A proline on a beta strand sits in the middle of this binding site, with a helix to one side and an arginine-bearing loop to the other. The target is a putative Se/S carrier protein-like domain-containing protein from the Terrabacteria group, and the binder is a 67-residue minibinder.

Target sequence: MREKTLKLIITFHTTAAAMAMEKICALRGLPGRLGPVPRSVTSDCGIAWWADPEERFLFETGEDFPEFEGIYEVLSYNS

Starting binder: MDFDNLSDKKMKEIIEFLEEIFKENGLSYDFKSWLEQAKAILKDKGKSKEEKKLFVRMMSKAAEDEL

All structures and effects on binding here are computed rather than measured. Each variant is compared with the parent sequence, meaning the best design so far.

Phe55Trp changes a residue in the binder's third helix that rests against target Gly46 and Ile47. Here's the takeaway: predicted binding improves greatly. The tryptophan keeps Ile47 and reaches the central proline, Pro36, so its larger ring probably covers this nonpolar patch better. Binder Asp30 also gains contact with target Pro38, and the replacement is carried forward.

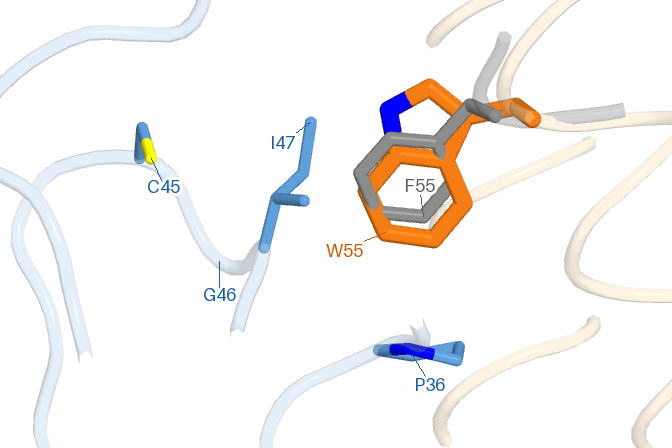
Phe55Trp, with the old side chain gray, the new one orange, and target Pro36, Gly46 and Ile47 blue. Only one of the repeated predictions is pictured each time, with dashes for its possible hydrogen bonds; only those that persist from model to model count as bonds in the text.

In Phe3Ile+Trp34Val+Asp65Glu, loop residue Phe3 has no lasting target contact, while Asp65 on helix 3 forms a salt bridge with target Arg33. Trp34, on helix 2, lies against target Pro36, Val37, Pro38 and Trp50 and hydrogen-bonds to the Val37 backbone. Modelled engagement fades sharply, leaving no reliable binding geometry. I suspect Trp34Val, since valine lacks both the broad ring and its hydrogen-bond donor, but the replacements aren't separated.

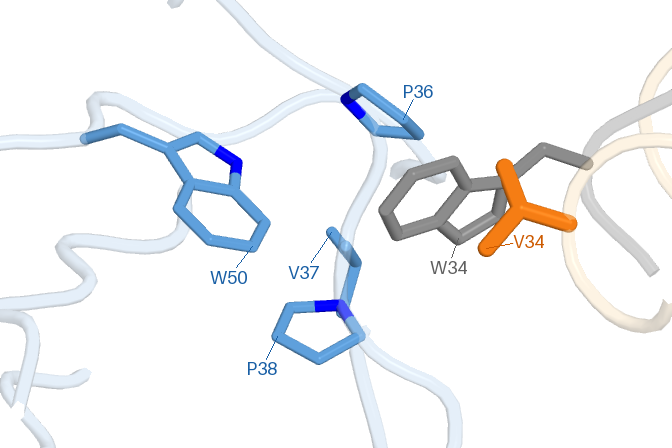
Trp34Val beside target Pro36, Val37, Pro38 and Trp50.

Trp34Val+Gln37Asn+Glu51Leu alters the same tryptophan, nearby Gln37, which grazes target Gly46, and Glu51 on helix 3, which hydrogen-bonds to target Thr15. With the parent sequence as the baseline, it greatly lowers predicted affinity. The binder cannot be placed with confidence. Neither valine nor leucine can supply the old side-chain hydrogen bonds, so either could contribute.

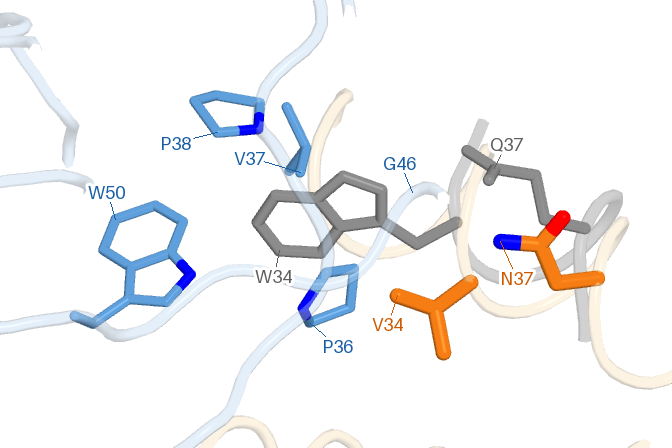
Trp34Val+Gln37Asn laid onto the parent pose, near target Pro36, Pro38, Gly46 and Trp50.

Trp34Met changes only the tryptophan spanning target Pro36 to Pro38. In silico, affinity declines steeply. Methionine still touches target Pro36 and Trp50 but loses Val37 and Pro38, and binder Asp30 lets go of Pro38 and the Arg39 backbone. A flexible hydrophobic chain apparently cannot substitute for a flat ring that also donates a hydrogen bond.

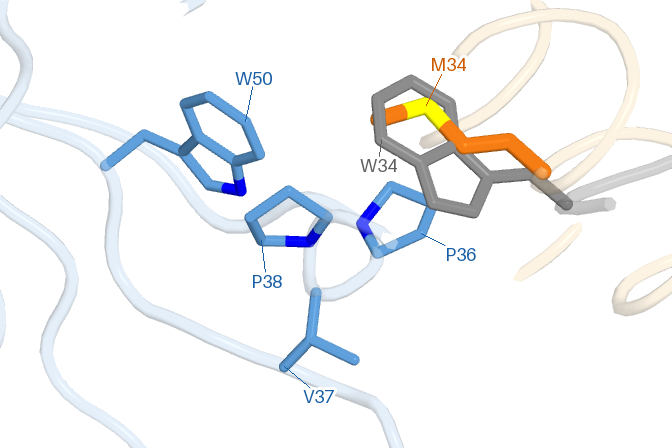
Trp34Met with target Pro36, Val37, Pro38 and Trp50.

Leu54Arg replaces a helix 3 residue nestled against target Met19 and Leu34. The takeaway: predicted binding deteriorates badly. No dependable pose emerges, plausibly because a long, charged side chain suits this greasy patch poorly.

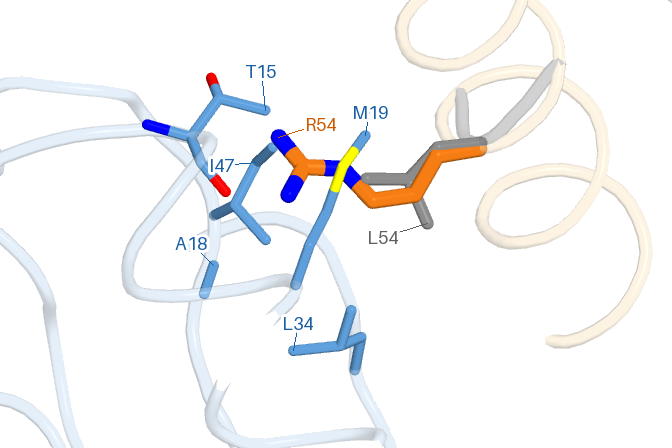
Leu54Arg overlaid on the parent pose, with target Thr15, Met19, Leu34 and Ile47.

Phe22Ser+Asp30Glu pairs a helix 1 position lacking steady target contact with a helix 2 aspartate that touches target Pro38 and Arg39 and hydrogen-bonds to the latter's backbone. Engagement is predicted to intensify, and both replacements join the parent sequence. Glu30 makes the same contacts as aspartate, while binder Ser33 loses its packing against Arg39, so the contacts don't explain the gain.

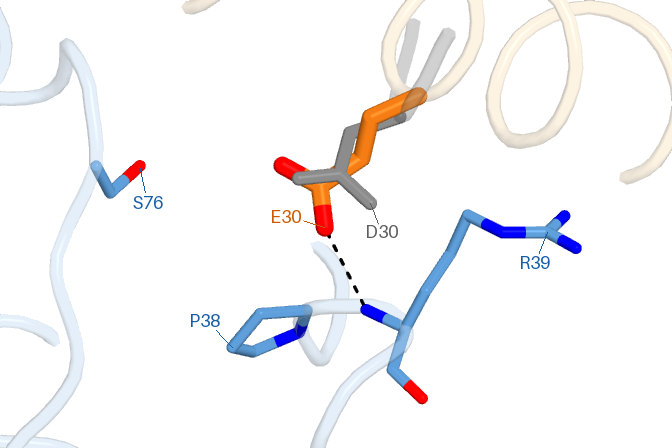
Asp30Glu near target Pro38, Arg39 and Ser76.

Tyr29Glu changes a helix 2 residue with no consistent target partner in this parent. It keeps computed affinity about at baseline and isn't retained. The glutamate only brushes target Arg39, perhaps too lightly for the opposite charges to matter.

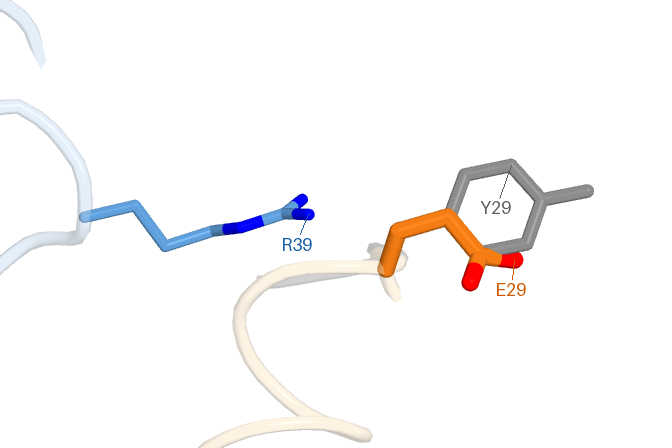
Tyr29Glu and target Arg39.

Ser33Val+Leu54Met replaces a helix 2 serine, currently hydrogen-bonded to target Arg39, and the leucine on target Met19 and Leu34. In silico, affinity declines. Methionine keeps both partners and adds Ile47, but valine makes no stable contact. The lost hydrogen bond or methionine's greater flexibility could be responsible.

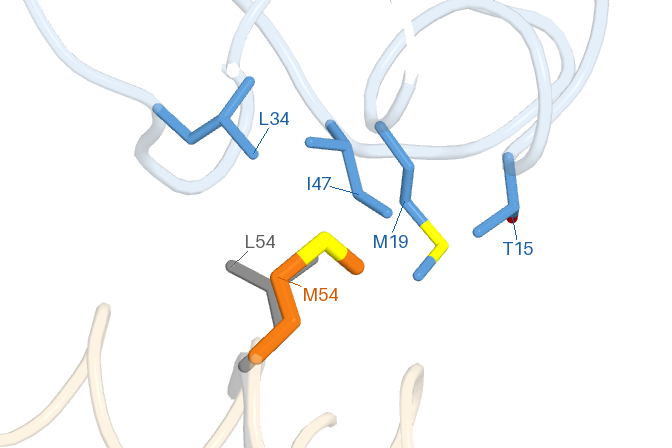
Leu54Met among target Thr15, Met19, Leu34 and Ile47.

In Ser28Leu+Glu30Gln+Asp65Glu, loop residue Ser28 skims target Tyr77, Glu30 holds target Pro38 and Arg39, and Asp65 pairs with target Arg33 and touches Asn78. The upshot is much weaker predicted binding. Leu28 gains packing on target Arg2 and Tyr77 and Gln30 keeps its contacts, but Glu65 trades its partners for Ser79, and binder Glu66 leaves Tyr77. Losing the salt bridge, or the negative charge beside Arg39, may outweigh the new packing.

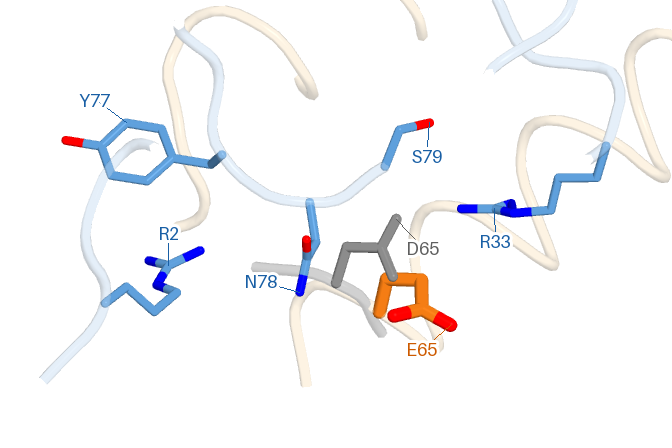
Asp65Glu with target Arg2, Arg33, Asn78 and Ser79.

Glu30Asp restores the shorter acid against target Pro38 and Arg39. Modelled engagement remains about steady, and the parent sequence stands. Aspartate keeps the same contacts, and binder Ser33 again leans on Arg39. Either acid seems to serve, hinting that the earlier gain owed more to Phe22Ser.

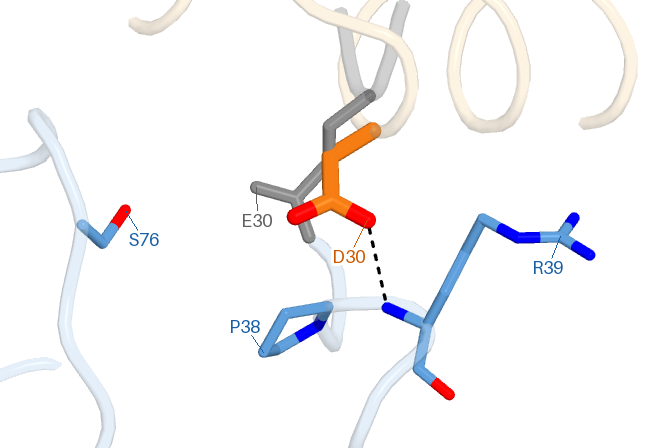
Glu30Asp beside target Pro38, Arg39 and Ser76.

Glu51Arg+Leu67Tyr changes the hydrogen-bond partner of target Thr15 and the binder's terminal residue, which scarcely reaches target Met1. Against the parent sequence, it sharply lowers expected affinity. There is no trustworthy pose to inspect. Charge reversal beside Thr15 is a plausible cause, though the tyrosine can't be excluded.

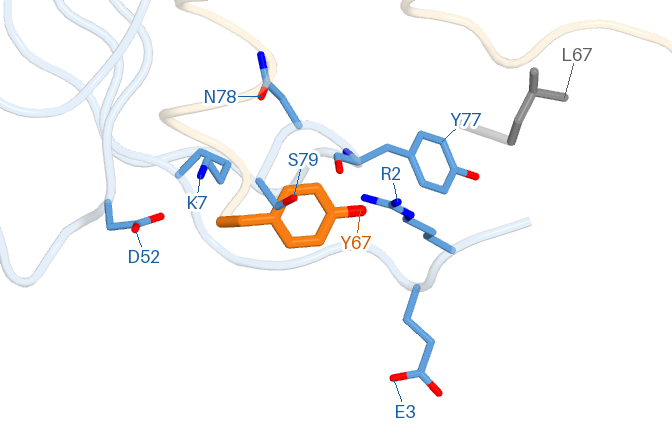
Leu67Tyr laid onto the parent pose, near target Arg2, Tyr77, Asn78 and Ser79.

Arg57Asn+Lys61Arg+Glu66Asp falls entirely on helix 3: Arg57 forms a salt bridge with target Glu22, Lys61 grazes target Arg33, and Glu66 rests on target Tyr77. In silico, affinity falls far below the parent's. Asp66 gains a salt bridge to target Arg2, and Arg61 a hydrogen bond to the target's Leu34 backbone. However, Asn57 loses Glu22, Arg61 presses against the like-charged Arg33, and binder Trp34 slips off Pro38. Those costs probably dominate.

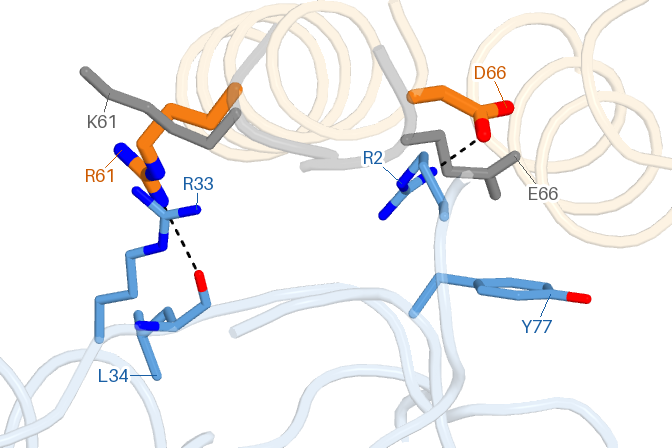
Lys61Arg+Glu66Asp with target Arg2, Arg33, Leu34 and Tyr77.

Glu30Lys+Arg57Glu reverses the charges facing target Arg39 and Glu22, respectively. The takeaway here: predicted binding deteriorates severely. The pose shifts, with Lys30 displaced toward the target's C-terminal tail and Glu57 close to the negative Glu22. Binder Trp34 gains Gly35 but loses Val37 and Pro38. Repulsion at either position could drive this.

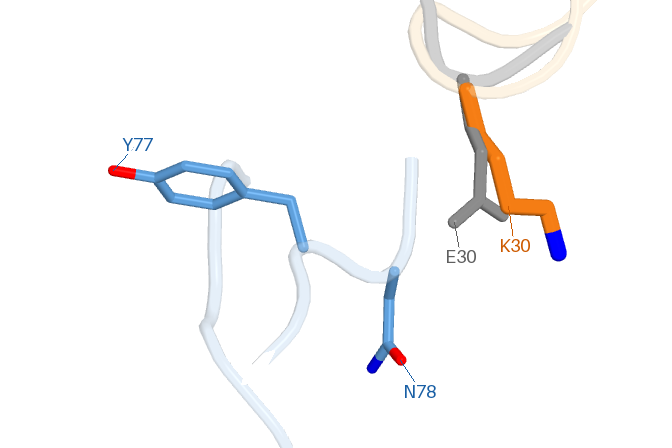
Glu30Lys near target Tyr77 and Asn78, with the old binder laid onto the new pose.

Lys10Glu+Tyr29Glu+Glu30Asp changes two residues without steady target contacts, Lys10 on helix 1 and Tyr29, plus the acid on target Pro38 and Arg39. Engagement is expected to intensify, and all three replacements are kept. Asp30 adds a salt bridge to Arg39, and binder Glu29 and Ser33 settle against that arginine. Tyr29Glu and Glu30Asp each made little difference alone, so they may cooperate, or Lys10Glu may help indirectly.

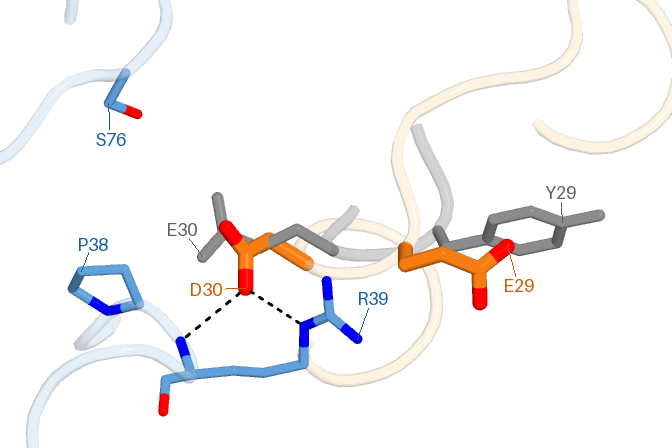
Tyr29Glu+Glu30Asp beside target Pro38, Arg39 and Ser76.

Leu54Phe puts an aromatic ring where leucine meets target Met19 and Leu34. Relative to the parent sequence, it greatly lowers predicted affinity. The partners are unchanged, so contacts alone don't explain this; the rigid ring may fit the space poorly.

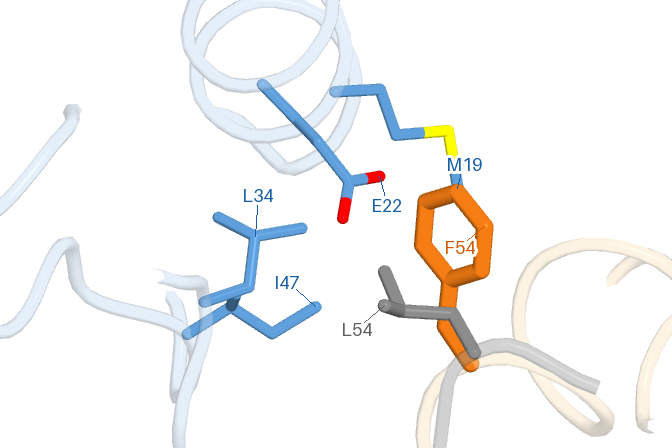
Leu54Phe with target Met19, Glu22, Leu34 and Ile47.

Glu50Asp+Glu64Ala alters two helix 3 residues that lightly brush target Met19 and Arg2, respectively. In silico, affinity is on par with the parent sequence, which stays. Both contacts remain marginal, suggesting that these positions contribute little.

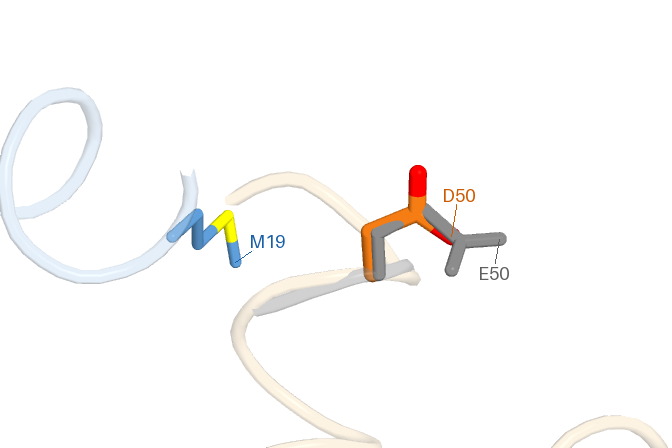
Glu50Asp near target Met19.

The best design overall is the start plus Lys10Glu+Phe22Ser+Tyr29Glu+Phe55Trp, with a confidently modelled interface and far better predicted binding.

Its sequence: MDFDNLSDKEMKEIIEFLEEISKENGLSEDFKSWLEQAKAILKDKGKSKEEKKLWVRMMSKAAEDEL

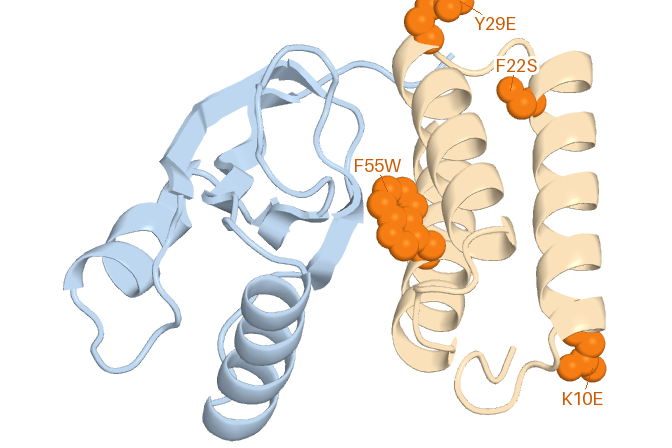
The whole final complex, with the target pale blue, the binder pale orange, and side chains that differ from the start as orange spheres.

The predictions favor a binder that covers the target's Pro36 strand with large nonpolar side chains: Trp34, with its hydrogen bond to the target backbone, Trp55, and Met58, which is never varied here. At binder position 54, leucine fares best against target Met19 and Leu34.

Around that core, they favor acids at binder positions 29 and 30 facing target Arg39. Variants with several replacements also argue, less directly, for keeping Arg57 opposite target Glu22, Glu51 at target Thr15, and Asp65, which ends up against the target's tail. Avoid shrinking Trp34, putting a charge or an aromatic ring at position 54, or giving positions 30 and 57 the same charge as their target partners.